Mutating a nanobody against an antibiotic biosynthesis monooxygenase

The site on this antibiotic biosynthesis monooxygenase from Gammaproteobacteria posed a problem of mixed chemistry. A helical face carried several glutamates, a lysine and an arginine around a small nonpolar patch, and beside it lay a strand and the flexible start of the chain. A binder had to cover the nonpolar surface while accommodating the charges and backbone groups around it.

Target sequence: MSQILKNLPVGSYAVIFPSISSGVDEEGHEKMLAELYGRVQEIEGFLGLESAPGSPFKLAVAYFDSLESINTWRQNSKHIAAKEKARSTWLEDWQIRICRIEDIYGK

Starting nanobody (VHH) sequence: EVQLVESGGGQVETGGSLRLSCQASGSISEFEFMAWFRQRPGKEREFVATIFNRGGSTTYGSSVKGRFTISRDNAKSTVYLQMNSLKPEDTAVYYCYAFASGYNSWGQGTQVTVSS

A model of the two together, with the target as the first chain:
Amino acid sequence: MSQILKNLPVGSYAVIFPSISSGVDEEGHEKMLAELYGRVQEIEGFLGLESAPGSPFKLAVAYFDSLESINTWRQNSKHIAAKEKARSTWLEDWQIRICRIEDIYGK
Amino acid sequence: EVQLVESGGGQVETGGSLRLSCQASGSISEFEFMAWFRQRPGKEREFVATIFNRGGSTTYGSSVKGRFTISRDNAKSTVYLQMNSLKPEDTAVYYCYAFASGYNSWGQGTQVTVSS
């Protein structure tokens, strides 16, 4: 069951990834996403991942404790992407936004 | 909390077959996807296979495609990995993985050893 991540510390980082699917090679894209989602769990400083699956628009947010852990993941994900088709094949459009969390409140 | 418990590992000769099971303590229909990963001796954990909840689509790592099949039985809350034509390089600890937004779970792993 989907959940809202709890206990994220103020000062941690959100890596926000909106994307629009091209519709090309959905099987390859799914393989790459599952691999990335499982592999990011191994990154020291990774705090969790929230996603809203959908087609063609998808939104994922990965949380990290530091810019250093984000950079570690960026280097690892580049290696994985080099073994698979490039994002330009699977995604018509996308951005990555790296944000520091200044405040957290809610239930 | 959904717990994942793998079983079915063991020792088998080259060319043999094994079927791994991953029993979940709750419904597996709530996850976006479930997957198998493995960690070979001295290597990082690597992707093996995935099955998506929506549509039931499956994908495989290149080294296992055509030999391994992932499947699921929602009524039994179980995901399977049928491994055929096993090779010594398939020797690894195999881990079940389940992902949903804001939640994921790993099993403890089951050892598969393929002797020459």

All structures and binding outcomes described here were computed, not measured. Residues are numbered sequentially along each chain, not by an antibody scheme. Each candidate was made from, and compared with, the best design up to that point, called the parent. Mutations always refer to the binder.

Candidate 1. Tyr103→Glu changed a CDR3 residue whose ring lay against the target's Gln3. With this mutation in place, the binder was predicted to bind far worse. No reliable bound arrangement emerged, so there were no new contacts to inspect. Glutamate probably failed to replace the broad surface of the ring, and it brought a negative charge to a site already rich in acids. The starting design remained the parent.

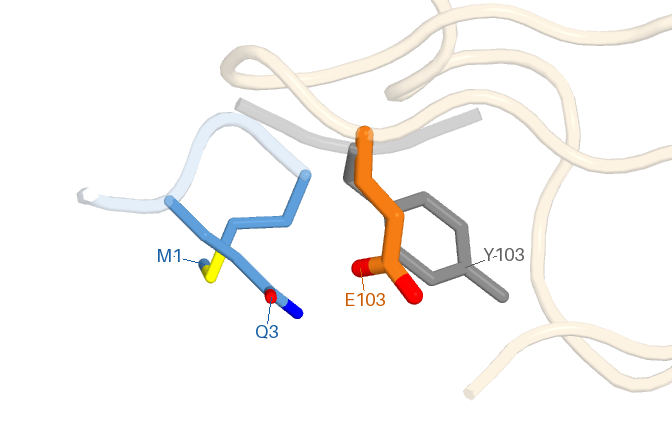
Tyr103→Glu overlaid on the parent's pose near target Met1 and Gln3, with the old side chain in gray, the new one in orange and target residues in blue. Only one of the repeated predictions is pictured each time, with dashes for its possible hydrogen bonds; some don't hold up in repeat predictions, and the text doesn't count them.

Candidate 2. Phe33→Tyr added a hydroxyl to a CDR1 ring that rested on Ala34 and Tyr37 of the target helix. Where this mutation was made, predicted affinity fell steeply, and the binder could not be placed with confidence. A hydroxyl needs both room and a hydrogen-bond partner, and this nonpolar patch may have offered neither. Phe33 was kept.

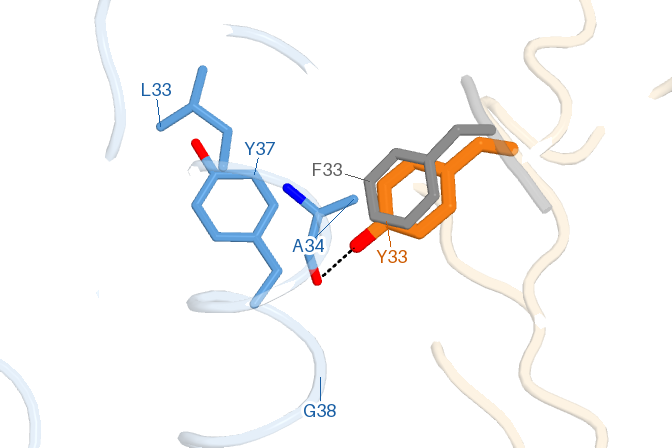
Phe33→Tyr beside target Leu33, Ala34, Tyr37 and Gly38.

Candidate 3. Glu30→Arg/Asn104→Ser altered both CDR1 and CDR3. Glu30 had lain against the target's Met1 and hydrogen-bonded to its backbone, while Asn104 had hydrogen-bonded to the target's Gln41. Modelled together, the mutations appeared to enhance binding. Arg30 still rested on Met1, now with a hydrogen bond between the two backbones, and Ser104 preserved the bond to Gln41. The backbone pairing may have helped to hold the start of the target chain, but this candidate alone could not apportion the credit. Both mutations were carried forward.

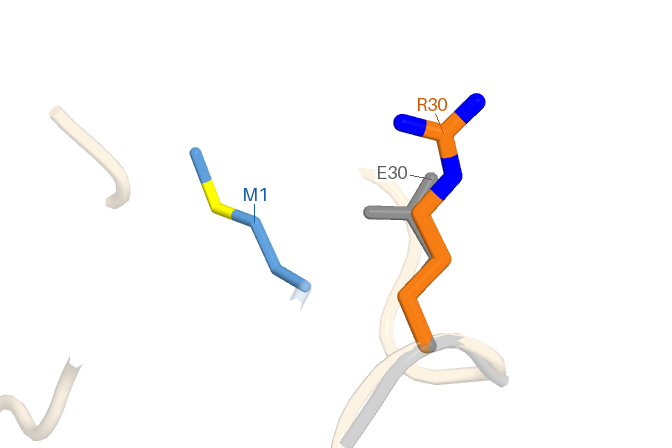
Glu30→Arg beside target Met1.

Candidate 4. Ser104→Asp put a carboxylate in place of the CDR3 hydroxyl that bonded to the target's Gln41. Per the model, this probably lowered affinity by a large margin, and no dependable complex was obtained. Serine and asparagine can both donate and accept hydrogen bonds, whereas charged aspartate only accepts them. It is also costly to strip of water, and it may have been repelled by the target's neighbouring Glu42. Ser104 stayed.

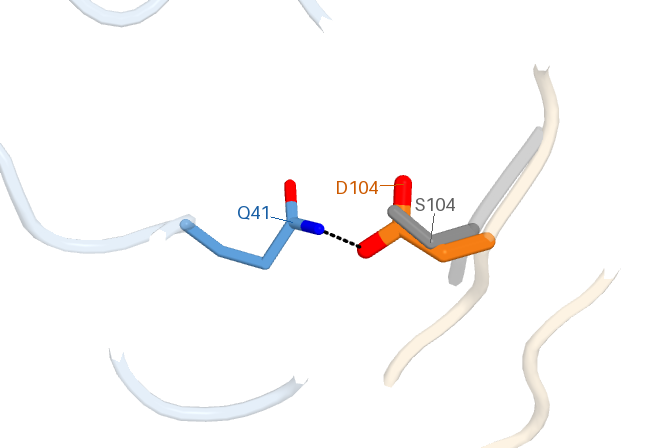
Ser104→Asp beside target Gln41.

Candidate 5. Arg30→Trp placed a bulky ring system at the CDR1 position that touched the target's Met1 and paired with its backbone. The variant gave a predicted loss of affinity. Trp30 still lay against Met1, but the backbone hydrogen bond was gone. The rigid indole may have been harder to fit beside the chain end than a flexible arginine. The parent was unchanged.

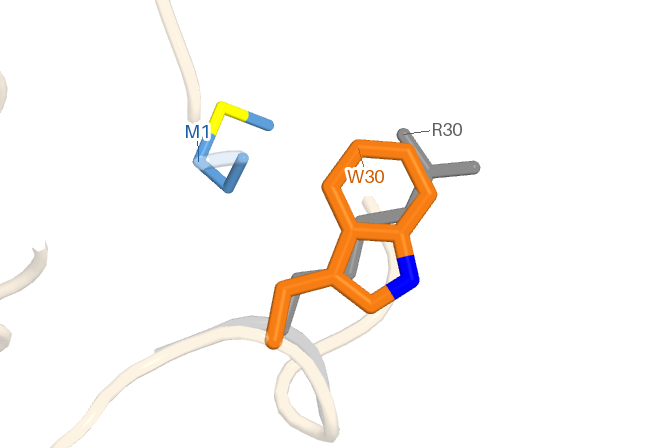
Arg30→Trp beside target Met1.

Candidate 6. Phe99→Tyr added a hydroxyl to the CDR3 ring that sat against the target's Tyr37 and Leu49, between helix and strand. Under this mutation, the interface was expected to become stronger. Tyr99 kept both contacts and gained a hydrogen bond to the target's Ser51. The same chemical change had fared badly at binder position 33, and the likely difference was that here the hydroxyl had a partner within reach. This candidate became the parent.

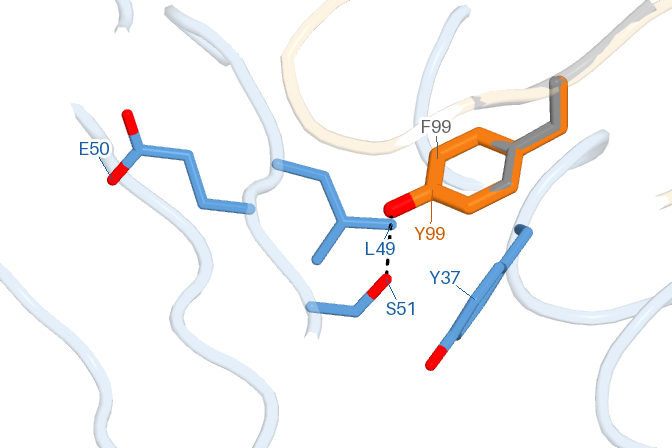
Phe99→Tyr among target Tyr37, Leu49, Glu50 and Ser51.

Candidate 7. Thr59→Ser removed a methyl group from a CDR2 residue that leaned on the target's Glu27. With serine in place, the modelled binder plausibly bound better. Ser59 hydrogen-bonded to the backbone of Glu27 and made contact with the target's Lys31. Without the branch, the hydroxyl was presumably freer to turn toward the helix. Ser59 joined the parent.

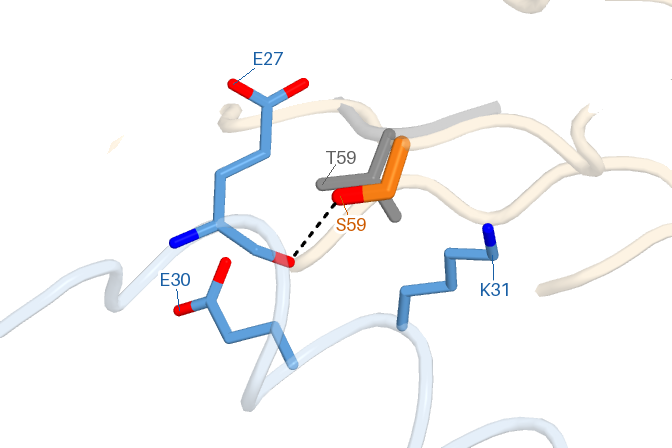
Thr59→Ser near target Glu27, Glu30 and Lys31.

Candidate 8. Gly55→Arg introduced a long, positive side chain at a CDR2 position that had no consistent contact with the target. Where this mutation was made, predicted affinity was roughly preserved. Arg55 did form a salt bridge with the target's Glu30. Exposed salt bridges often yield little, because both partners give up water and freedom of motion, and that may have been the case here. The parent kept Gly55.

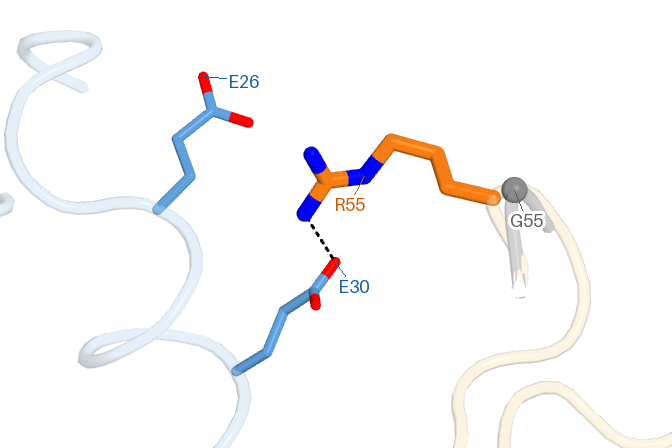
Gly55→Arg near target Glu26 and Glu30.

Candidate 9. Arg30→Asp/Gly55→Arg combined that CDR2 mutation with a charge reversal in CDR1. In the parent, Arg30 touched the target's Met1 and bonded to its backbone, while Gly55 held no lasting contact. The modelled pair appeared to leave binding about the same. Asp30 rested on Met1 without the backbone bond, and Arg55 only grazed the target's Glu30. Since Gly55→Arg alone had been neutral, position 30 apparently needed neither a positive charge nor that bond. This made bulk the likelier problem with tryptophan and left the gain in candidate 3 without a clear explanation in the contacts. Neither mutation was adopted.

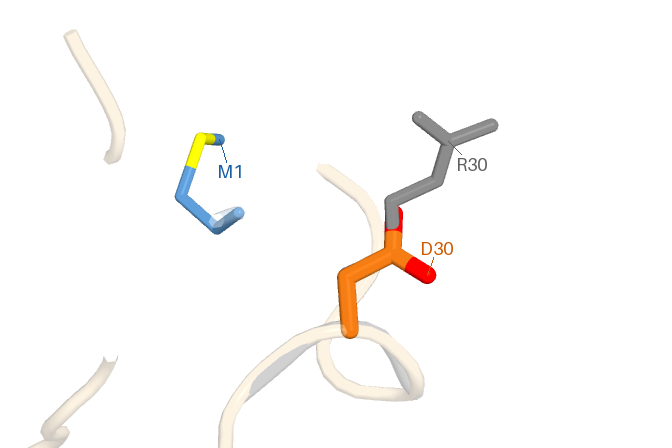
Arg30→Asp beside target Met1.

Candidate 10. Ser101→Leu enlarged a CDR3 residue that was closely engaged with the target. Its backbone paired with that of Gln3, and it lay against Glu50 and Ser51, hydrogen-bonding to the backbone of the latter. Per the model, leucine probably reduced affinity sharply, and no trustworthy pose was found. A branched hydrocarbon cannot replace a hydroxyl's bonding, and it likely crowded the narrow space between the strand and the start of the target chain. Ser101 was retained.

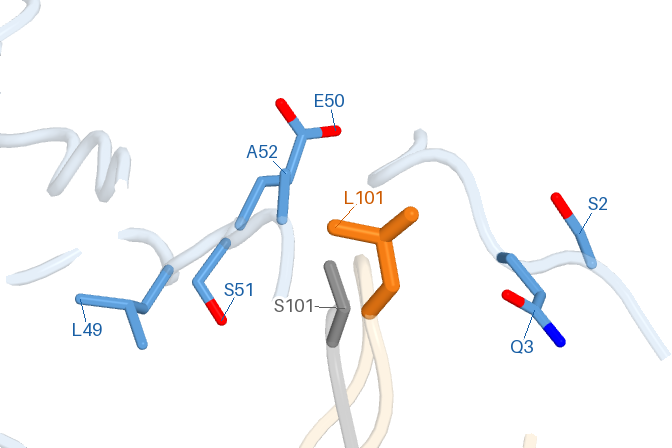
Ser101→Leu among target Ser2, Gln3, Leu49, Glu50, Ser51 and Ala52.

Candidate 11. Phe31→Ile exchanged an aromatic for a branched aliphatic side chain at a CDR1 position that only brushed the target's Met1. The variant gave a large predicted loss of affinity, with no convincing placement on the target. So faint a contact did not explain the result. One possibility was that Phe31 supported the shape of CDR1 and thereby positioned its neighbours. The parent stood.

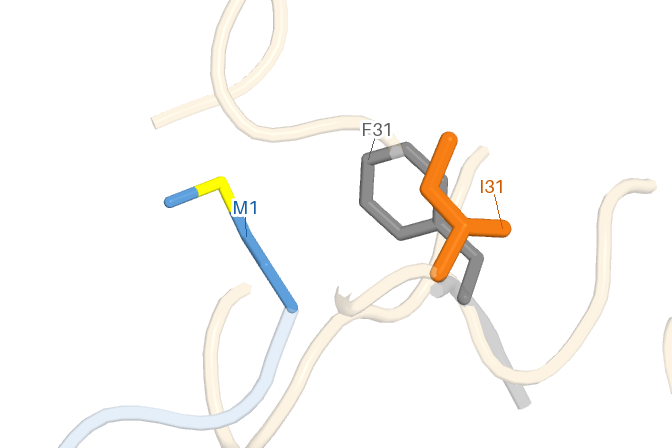
Phe31→Ile overlaid on the parent's pose near target Met1.

Candidate 12. Ser104→Asn restored the starting residue at the CDR3 position that hydrogen-bonded to the target's Gln41. Under this mutation, the interface was expected to be neither stronger nor weaker. Asn104 made the same bond, so either neutral polar side chain seemed adequate. This pointed to Glu30→Arg as the more likely source of the gain in candidate 3, although the parent had changed since then. Ser104 remained.

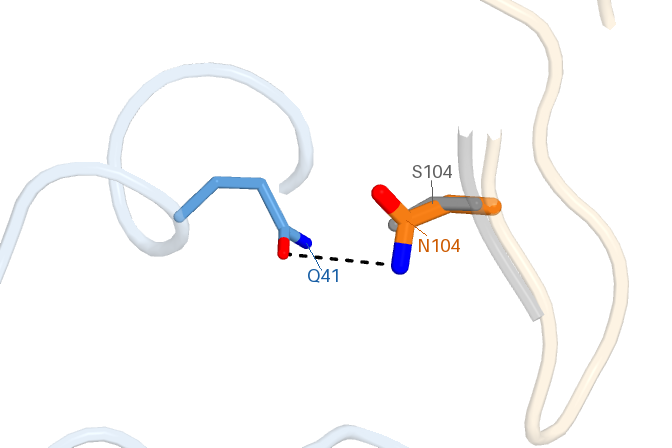
Ser104→Asn beside target Gln41.

Candidate 13. Ser104→Asp again replaced the partner of the target's Gln41, this time in a parent carrying Tyr99 and Ser59. With aspartate in place, the binder was predicted to bind far worse, and once more no reliable complex formed. Asparagine is nearly the same size and had been tolerated, which implicated the charge or the missing hydrogen-bond donor. The mutation was discarded.

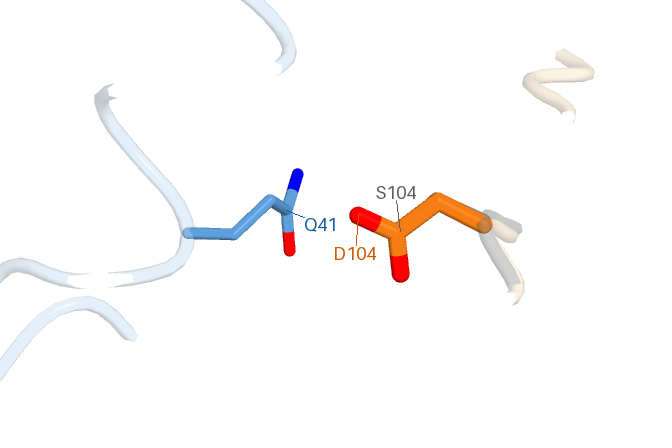
Ser104→Asp overlaid on the parent's pose near target Gln41.

Candidate 14. Tyr99→Arg replaced the CDR3 ring that contacted the target's Tyr37 and Leu49 and bonded to its Ser51. Where this mutation was made, predicted affinity dropped heavily, and the binder's position became uncertain. Arginine can donate hydrogen bonds, but it probably could not fill this largely nonpolar space as a ring did, and its charge would have been costly to bury. Tyr99 stayed.

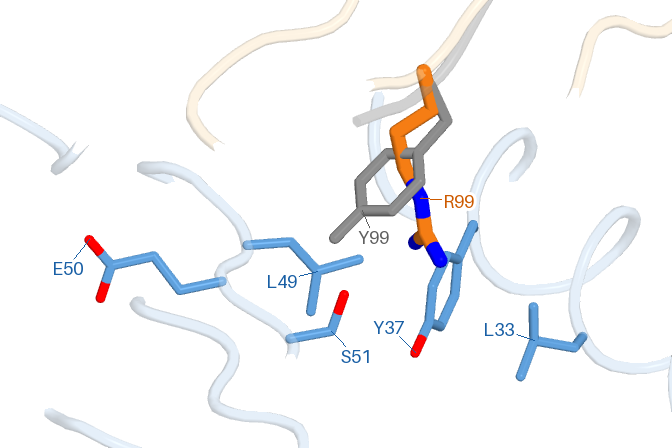
Tyr99→Arg overlaid on the parent's pose among target Leu33, Tyr37, Leu49, Glu50 and Ser51.

Candidate 15. Tyr97→Val/Tyr99→Trp shrank one CDR3 aromatic residue and enlarged another. Tyr97 had covered the target's Tyr37, Gly38 and Gln41, hydrogen-bonding to Gln41 and to the backbone of Tyr37. Tyr99 had contacted target Tyr37 and Leu49 and bonded to Ser51. In the model, the pair appeared to impair binding severely. Val97 no longer reached the target consistently, while Trp99 kept the nonpolar contacts but lost the Ser51 bond. Both losses could have contributed, and neither mutation was tested alone. The parent was kept.

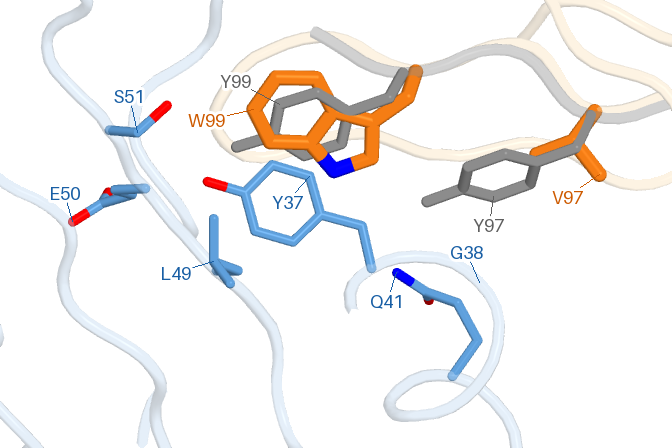
Tyr97→Val/Tyr99→Trp near target Tyr37, Gly38, Gln41, Leu49, Glu50 and Ser51.

Candidate 16. Phe52→Leu/Tyr99→Asn removed a ring from both CDR2 and CDR3. Phe52 had rested on the target's Glu30 and Leu33, and Tyr99 had bridged the target's Tyr37, Leu49 and Ser51. Per the model, these mutations probably lowered affinity greatly. Leu52 reached only Glu30, and Asn99 merely skimmed Tyr37 and Gln41. Elsewhere, binder Tyr97 lost its packing against target Tyr37, and binder Ser101 lost contact with target Glu50. The smaller side chains seemed to have loosened the wider interface, although their separate effects could not be resolved. Neither was carried forward.

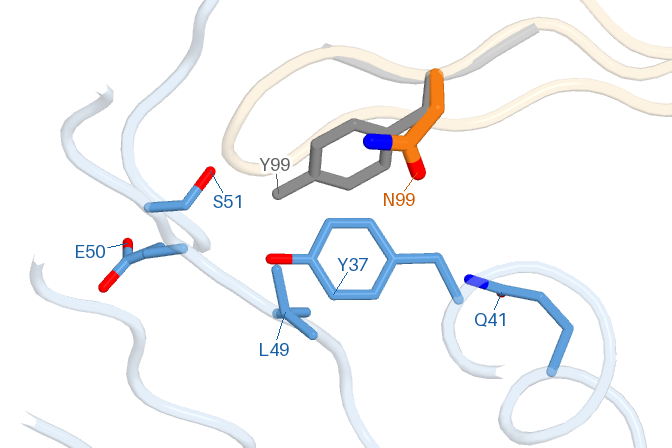
Tyr99→Asn near target Tyr37, Gln41, Leu49, Glu50 and Ser51.

The best design overall was candidate 7, which differed from the start by Glu30→Arg/Thr59→Ser/Phe99→Tyr/Asn104→Ser. It was predicted to bind far better than the starting nanobody, and its interface was modelled with confidence.

Final sequence: EVQLVESGGGQVETGGSLRLSCQASGSISRFEFMAWFRQRPGKEREFVATIFNRGGSTSYGSSVKGRFTISRDNAKSTVYLQMNSLKPEDTAVYYCYAYASGYSSWGQGTQVTVSS

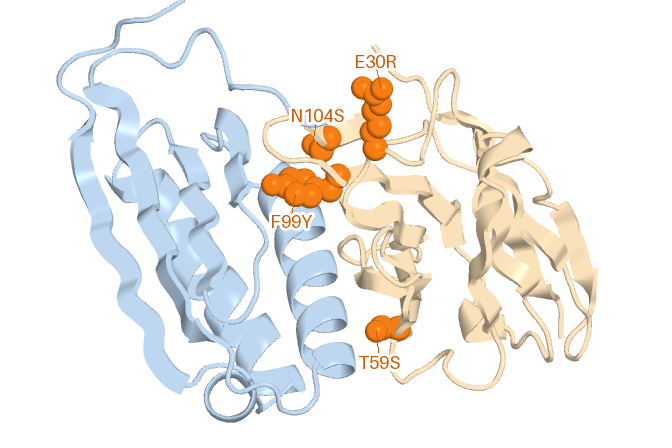
The whole final complex, with the target in pale blue, the binder in pale orange and the side chains that differ from the start as orange spheres.

The predictions favored an aromatic core over the target's helix and adjacent strand. Binder position 33 preferred phenylalanine against target Leu33, Ala34 and Tyr37, while position 99 preferred tyrosine, whose hydroxyl reached target Ser51. Binder Tyr103 and Phe31 were also worth keeping despite their modest contacts. The same probably held for Tyr97 and Phe52, although each was changed only alongside another residue.

Around this core, the predictions favored compact, neutral hydrogen-bonding residues: binder Ser59 at the backbone of target Glu27, Ser101 against the strand, and serine or asparagine at 104 facing target Gln41. Arginine suited binder position 30, although aspartate appeared tolerable, and a salt bridge from position 55 brought no evident benefit. The binder's framework also contributed, with Phe37, Phe47 and Trp106 on the helix and with Glu44 and Arg45 paired with target Arg39 and Glu42, respectively, but these residues were never varied. In the binder, the predictions argued against acids at 103 and 104, arginine at 99, an added hydroxyl at 33, isoleucine at 31, and bulky hydrophobic side chains at 30 and 101.